Target, a TIGR03086 family protein from an Acidimicrobiaceae bacterium: MMSDTTGESNDPVDVIQLYVDALALFGNAVRDLADHEWDLPTPSTDWNVKEVVAHVVLGEAHLPAVLSGDTTTTQNEFSVDLLGASPMAAWRGTALQAIEAARAPGIVEQTFELDMGAVDGRQLLGYRITDNVVHAWDLHVAAGRPRSIDDRFAEWLLEFWQPVASQIADTDFFGAPTAPASDSPSDRLLALLGRTSPPSS

Starting minibinder: MKTKEELLNDVLNDSILGTMYFLGVVKDPKSPFAKKLIEAMRDFLKENGVDPSEFDPDNLDLKKIKKAFKLVRQVYKEKRR

The predicted pose of the binder on its target:
């Protein structure tokens, strides 16, 4: 099985392009939803499909303010009403604005002095990539069309979270920690983030 | 800086912000941010009948911080049911 990844997922990974690709992954998952699938439960046990989509769209909607240095932005309780009549239009509008903000010169290396401490643009984008990739996986599972997370995303996200993995272990922000279903990058990432791969059939 | 209520809401309702806040508290548990967030959590626990005395802002370690964050989220989920 062993894939040769020694030269394929290394520096210089363009984190902005990876973010754009993560947004596209999530957008495609939304586009593929049939009307009846919007009320289905997801692996995010507190959220059905519609609520997962609203959460991701809200996070994208807030990114431009965070990247401009606005530390006063409030994360209000999300509401599915923010999706309006066309969830695809809501997603597209917020994704385009977030991409524009992320492409401002120097963003990736810039340090933002937030209330919880200094973070850089790479970290902020890493959080958004996590949200989009993992919740795209949630939508695929909810729709009965599960698939592994592509190695390019999974390997990058494993490296992204590795420095703090022991600190976030046994927290419940992503659900209860699990053992990986296999040693694949996808299964290791899912386990790190408290998810269990569905059985293959 | 956000109010106590706003900070607590972020922890309760946003896994990414909650993780960022958790890591910020772990990195500097005596910062003004960490003290404010821990006080918000203690107030929330007390208001919901849970003894907050273990979570002294001047005496936190990683295990206590993990426990505080988990407990407020657990109490919140139980309250909504």
């Amino acid at each position: 099985m062993m894939s040769d990844t020694t030269g394929e997922s290394n520096d210089p990974v363009d984190v902005i392009q990876l973010y754009v690709d993560a947004l596209a992954l999530f957008g495609n998952a939304v586009r593929d939803l049939a009307d009846h699938e919007w009320d289905l439960p997801t692996p995010s046990t507190d959220w059905n499909v519609k609520e997962v989509v609203a959460h991701v769209v809200l996070g994208e909607a807030h990114l431009p303010a965070v990247l401009s240095g606005d530390t006063t932005t409030t994360q209000n309780e999300f509401s599915v009403d923010l999706l309006g009549a066309s969830p695809m239009a809501a997603w597209r509008g917020t994704a385009l604005q977030a991409i524009e903000a992320a492409r401002a010169p120097g963003i990736v290396e810039q340090t933002f002095e937030l209330d919880m401490g200094a973070v850089d643009g790479r970290q902020l984008l890493g959080y958004r990539i996590t949200d989009n990739v993992v919740h795209a996986w949630d939508l695929h599972v909810a729709a009965g069309r599960p698939r592994s997370i592509d190695d390019r995303f999974a390997e990058w996200l494993l490296e992204f979270w590795q420095p703090v993995a022991s600190q976030i272990a046994d927290t419940d922000f992503f659900g209860a920690p699990t053992a990986p279903a296999s040693d694949s990058p996808s299964d290791r990432l899912l386990a790190l983030l408290g998810r269990t791969s569905p059985p293959s059939s | 800086m956000k109010t106590k209520e706003e900070l607590l809401n972020d922890v309760l309702n946003d896994s990414i912000l909650g993780t960022m806040y958790f890591l910020g508290v772990v990195k500097d548990p005596k910062s003004p941010f960490a003290k404010k967030l821990i006080e918000a959590m203690r107030d929330f626990l007390k208001e919901n009948g849970v003894d907050p005395s273990e979570f002294d802002p001047d005496n936190l370690d990683l295990k206590k911080i993990k426990k505080a964050f988990k407990l407020v989220r657990q109490v919140y989920k139980e309250k909504r049911r």

Every structure here, and every gain, loss or lack of change, is a computed prediction rather than a measurement.

## Mutant 1

Q: Binder Lys77 forms a salt bridge with target Asp46. What does K77R do?

A: It is computed to be neutral. Arg77 pairs with target Asp172 instead, apparently trading one acidic partner for another. The starting design remains the template for further substitutions.

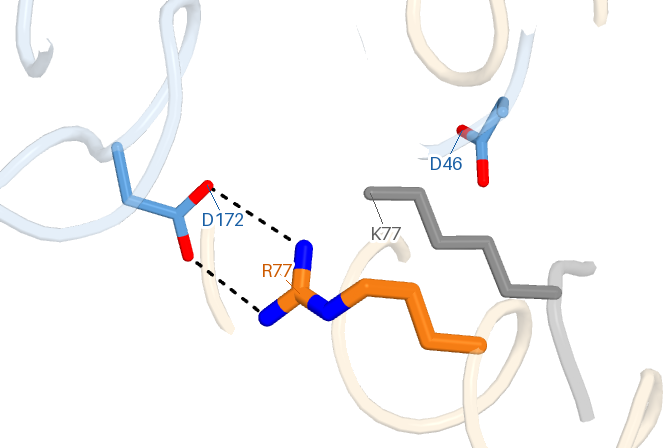
K77R near target Asp46 and Asp172, with the old side chain gray, the new one orange and target residues blue. Throughout, dashed lines are the polar contacts of just the one model drawn; a bond that most other predictions lack is treated as absent in the text.

## Mutant 2

Q: Binder Asp10 grazes target Gln75, while binder Phe33 rests on target Asp115 and Met116. How does D10E/F33W fare?

A: The pair is computed to be unfavorable. Glu10 reaches target Thr74 and hydrogen-bonds to the Gln75 backbone, and Trp33 keeps the same partners. Binder Met1 loses Asp115, but neither substitution can be singled out.

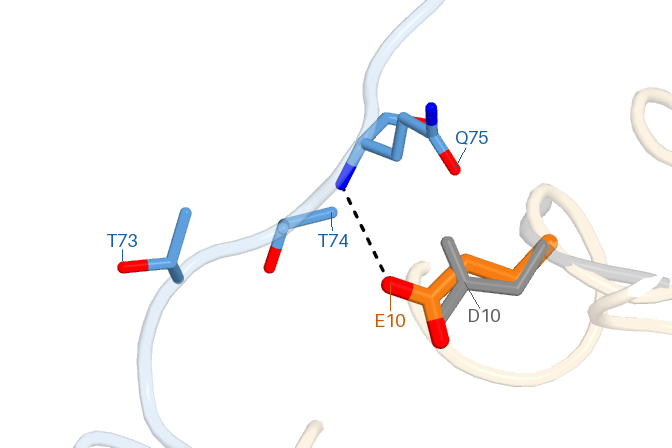
D10E beside target Thr73, Thr74 and Gln75.

## Mutant 3

Q: Binder Thr19, in helix 2, touches target Trp161. What follows from T19Y?

A: This substitution is computed to be favorable, and the mutant becomes the template. Tyr19 packs against target Trp161, Val164 and Phe173 and hydrogen-bonds to Gln167. Its ring probably fills hydrophobic space that threonine cannot reach.

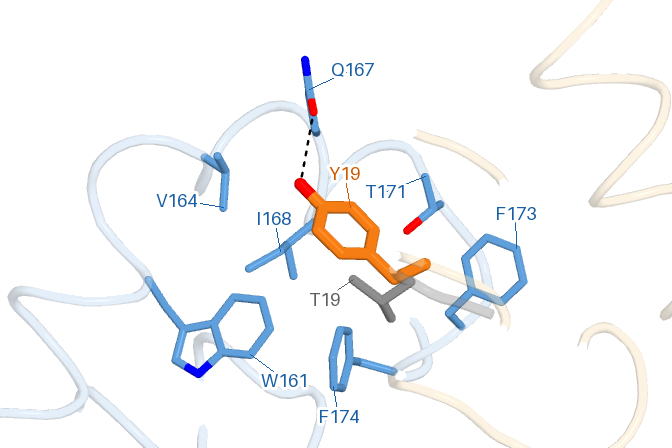
T19Y among target Trp161, Val164, Gln167 and Phe173.

## Mutant 4

Q: Binder Leu17 contacts target Thr73, and binder Phe22 lies against target Thr171 and Phe173. What about L17E/F22H?

A: The result is computed to be unfavorable. His22 keeps those partners, but Glu17 leaves Thr73 and only brushes target Met116. Making two hydrophobic positions polar may weaken the packing.

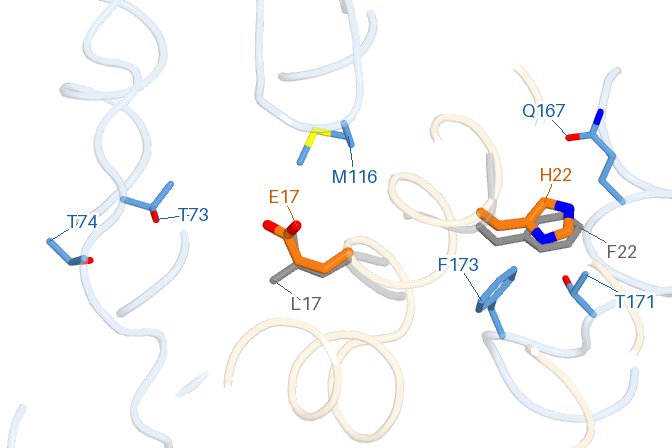
L17E/F22H with target Thr73, Met116, Thr171 and Phe173.

## Mutant 5

Q: Binder Asp10 now hydrogen-bonds to target Asn76, and binder Asn13 skims target Trp47 and Asn76. How does D10L/N13G compare?

A: It is computed to be strongly unfavorable. Leu10 finds no lasting partner, and Gly13 just grazes Trp47. Leucine cannot supply the side-chain hydrogen bond, and glycine may loosen helix 1; either could matter.

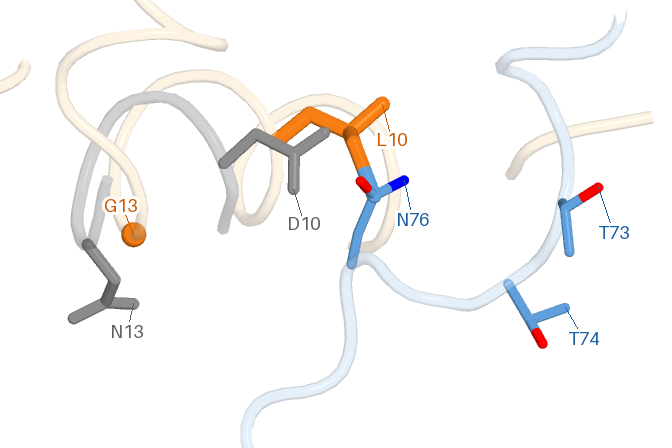
D10L/N13G near target Thr73, Thr74 and Asn76.

## Mutant 6

Q: Binder Leu62, in helix 4, has no consistent target contact. What comes of L62K?

A: The effect is computed to be neutral, so Leu62 stays. Lys62 hydrogen-bonds to target Gln167, but such a bond at the interface edge may do little more than replace one to water.

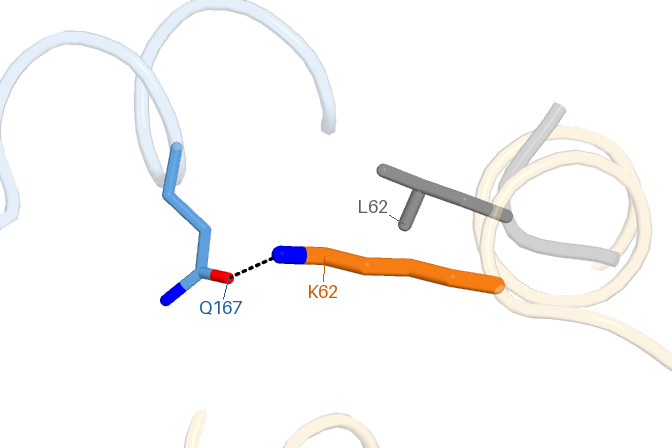
L62K beside target Gln167.

## Mutant 7

Q: Binder Phe33, in helix 3, sits against target Asp115 and Met116. What does F33Y bring?

A: It too is computed to be neutral, and the template stands. Tyr33 keeps both partners, suggesting the hydroxyl adds little. The binder shifts, gaining some contacts and losing others.

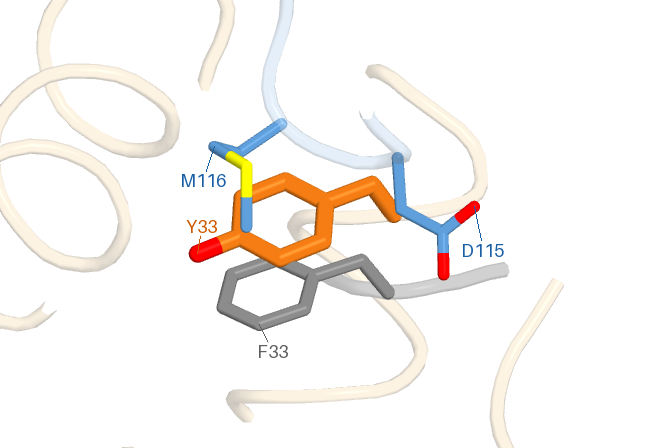
F33Y against target Asp115 and Met116.

## Mutant 8

Q: Binder Met1 shares target Asp115 with binder Phe33, which also touches target Met116. What happens with M1D/F33Y?

A: The combination is computed to be neutral and is not kept. The binder shifts, Tyr33 holds its partners, and Asp1 makes no stable contact. Since F33Y alone is also neutral, Met1 seems dispensable.

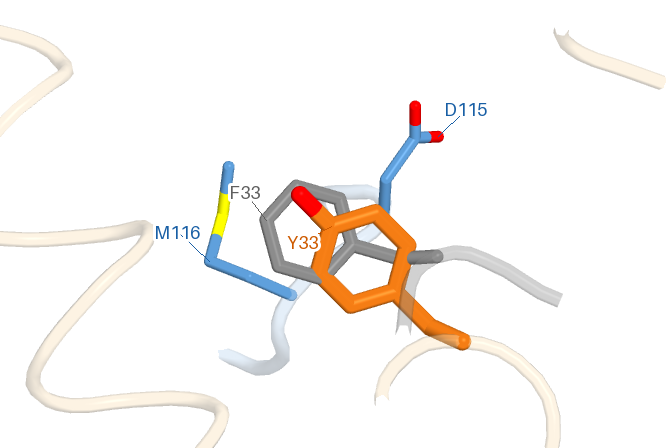
The F33Y site of this mutant, with target Asp115 and Met116.

## Mutant 9

Q: Binder Asp10 hydrogen-bonds to target Asn76, and binder Phe69 packs against target Phe173. How does D10L/F69L do?

A: This mutant is computed to be strongly unfavorable. Leu10 touches target Thr74 instead, and Leu69 loses Phe173. Both mutants containing D10L fare badly, which casts suspicion on it, though it is never tested alone.

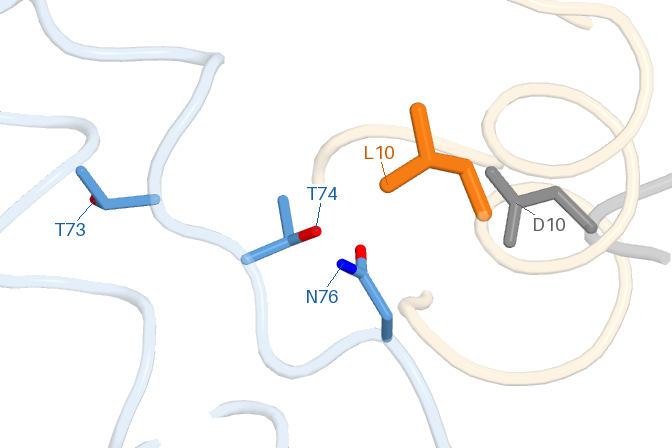
D10L near target Thr73, Thr74 and Asn76.

## Mutant 10

Q: Binder Gly24, in helix 2, makes only glancing contact with target Met116. What is the effect of G24E?

A: The substitution is computed to be highly unfavorable. Glu24 presses on Met116, while binder Lys2 and Leu17 lose target Thr73. A larger, charged side chain probably fits poorly against this hydrophobic residue.

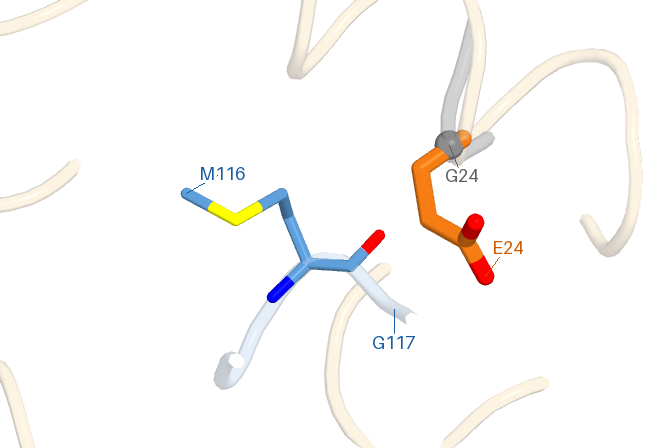
G24E beside target Met116 and Gly117.

## Mutant 11

Q: Binder Asp14 lightly touches target His55 and Asn76, and binder Lys70 rests on target Thr171. What does D14E/K70E do?

A: Together they are computed to be strongly unfavorable. The binder shifts, with Glu14 reaching target Trp47 and hydrogen-bonding through its backbone to His55. Glu70 lies near target Asp172, so charge repulsion is a plausible, though unisolated, cause.

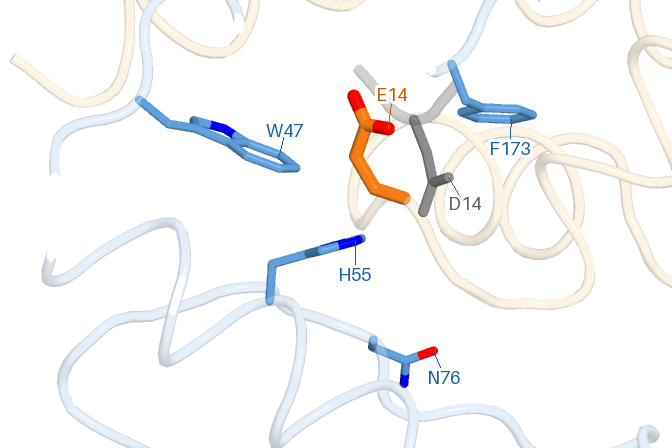
D14E with target Trp47, His55 and Asn76.

## Mutant 12

Q: Binder Leu23 grazes target Gln167, and binder Phe33 lies on target Asp115 and Met116. How does L23Y/F33H turn out?

A: It is computed to be very unfavorable. The binder moves, yet both new residues keep the old contacts, leaving the result largely unexplained. Either polar ring might suit its site poorly.

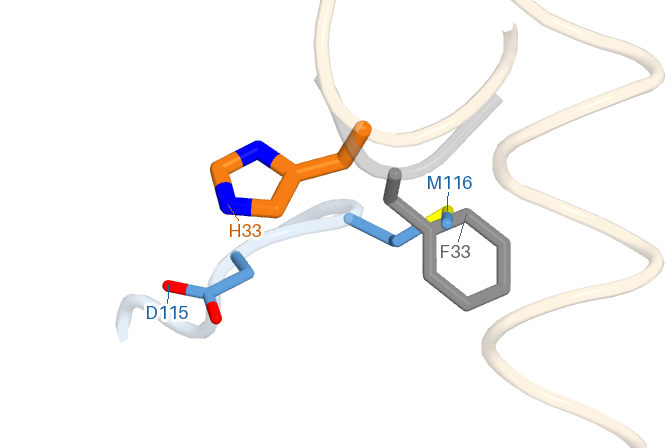
F33H against target Asp115 and Met116.

## Mutant 13

Q: Binder Leu23 scarcely reaches target Gln167, and binder Lys77 now pairs with target Asp172. What about L23F/K77R?

A: The pair is computed to be favorable, and both enter the template. The binder shifts, Phe23 packs against target Trp161, Val164 and Ile168, and Arg77 forms a salt bridge with Asp46. K77R alone was neutral on the starting design, so the new hydrophobic packing is the likelier cause.

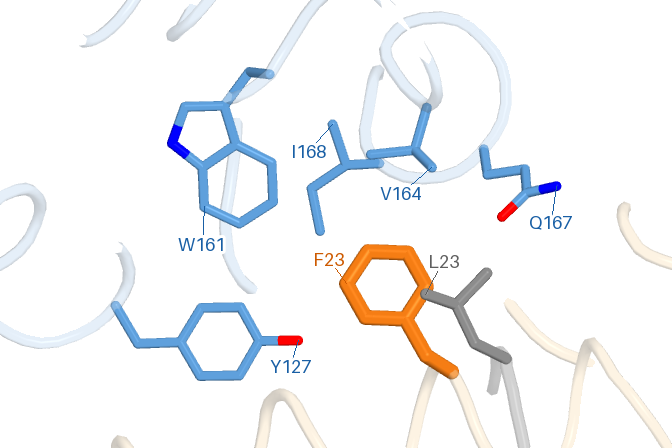
L23F among target Tyr127, Trp161, Val164 and Ile168.

## Mutant 14

Q: Binder Asn9, in helix 1, brushes target Asn76 and Glu77. What results from N9S?

A: The outcome is computed to be neutral, and Asn9 stays. Ser9 hydrogen-bonds to the Asn76 backbone, perhaps too peripheral a contact to matter.

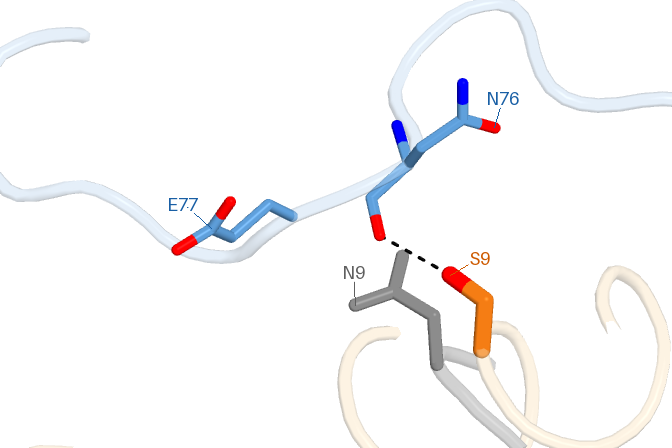
N9S beside target Asn76 and Glu77.

## Mutant 15

Q: Binder Phe22 contacts target Gln167, Ile168, Thr171 and Phe173. How does F22V fare?

A: It is computed to be favorable and joins the template. Val22 keeps Ile168 and Phe173, while binder Phe23 gains Gln167 and binder Lys70 forms a backbone hydrogen bond with Thr171. A smaller, still hydrophobic side chain may let its neighbors settle closer.

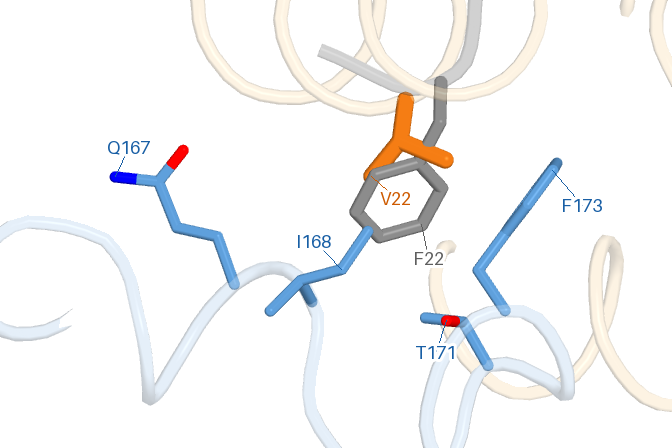
F22V with target Gln167, Ile168, Thr171 and Phe173.

## Mutant 16

Q: Binder Lys2 hydrogen-bonds to the backbone of target Thr71 and touches Thr72. What does K2W change?

A: This one is computed to be strongly unfavorable. Trp2 lies on target Thr73 and Met116 without that hydrogen bond, and binder Leu17 and Tyr21 lose Thr71 and Met116, respectively. The bulky ring may displace them.

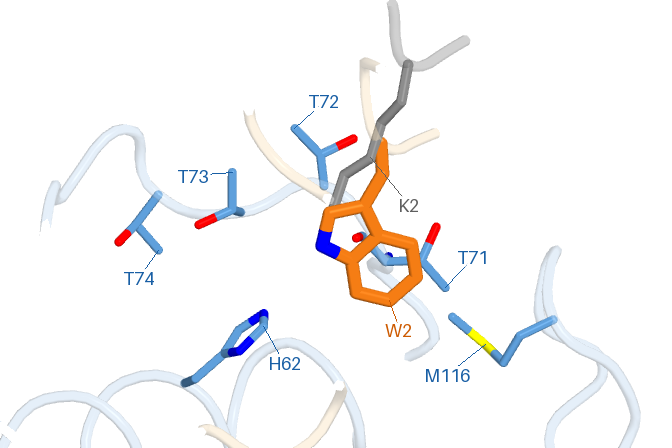
K2W near target Thr71, Thr72, Thr73 and Met116.

## Mutant 17

Q: Binder Glu6 hydrogen-bonds to target Thr74. Binder Lys66 bonds to the backbone of target Ser166 and Ala169 and lies along Gln167 and Thr171. What follows from E6H/K66V?

A: The mutant is computed to be strongly unfavorable. His6 has no lasting contact, and Val66 merely packs against target Thr171 and Phe173. The lost hydrogen bonds probably matter, though their shares cannot be separated.

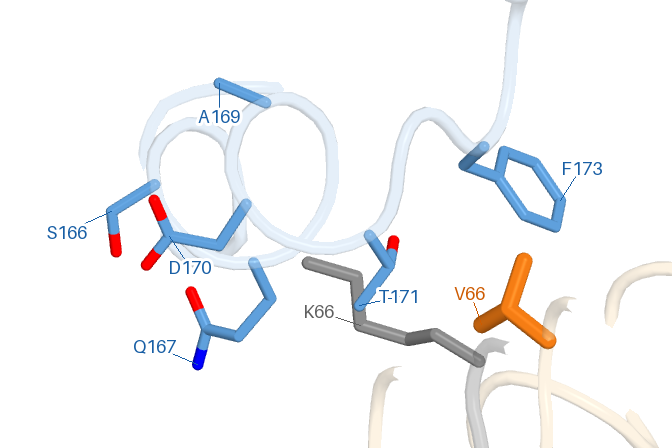
K66V near target Ser166, Ala169, Thr171 and Phe173.

## The resulting design

The best design overall, T19Y/F22V/L23F/K77R, is computed to be far more favorable than the start, with a confidently predicted interface: MKTKEELLNDVLNDSILGYMYVFGVVKDPKSPFAKKLIEAMRDFLKENGVDPSEFDPDNLDLKKIKKAFKLVRQVYREKRR

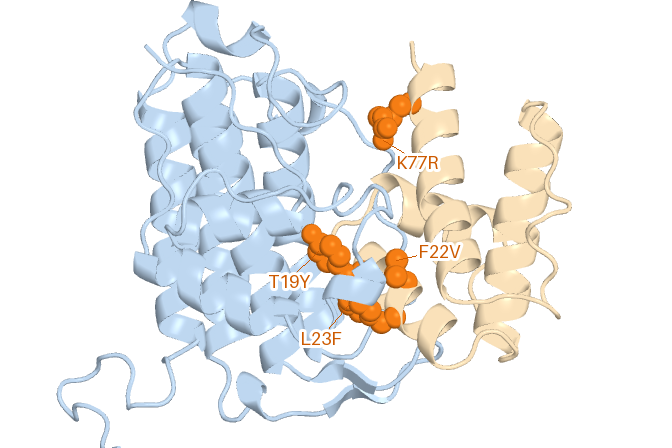
The final complex, with the target pale blue, the binder pale orange and substituted side chains as orange spheres.

## What the target wants

The predictions favor a hydrophobic binder helix 2 against target Tyr127, Trp161, Val164, Ile168 and Phe173. Binder position 19 suits tyrosine, which finally hydrogen-bonds to target Asp131, while 23 appears to suit phenylalanine and 22 the smaller valine. Binder Ile16 and Leu17 extend the packing to target His62, and binder Met20, Tyr21 and Phe33 cover target Met116.

Around this core, the models favor polar anchors: binder Lys2 and Glu6 for the target's Thr71 to Thr74 loop, and binder Lys66 for the backbone of target Ser166 and Ala169. Positive charges at binder positions 70, 73, 77 and 81 complement target Asp46, Asp170 and Asp172.

They disfavor tryptophan at binder position 2 and glutamate at 24. Paired substitutions also caution, less conclusively, against leucine at 10, glutamate at 17 or 70, histidine at 6, 22 or 33, tyrosine at 23 and valine at 66. New hydrogen bonds from positions 9 and 62 bring no predicted gain.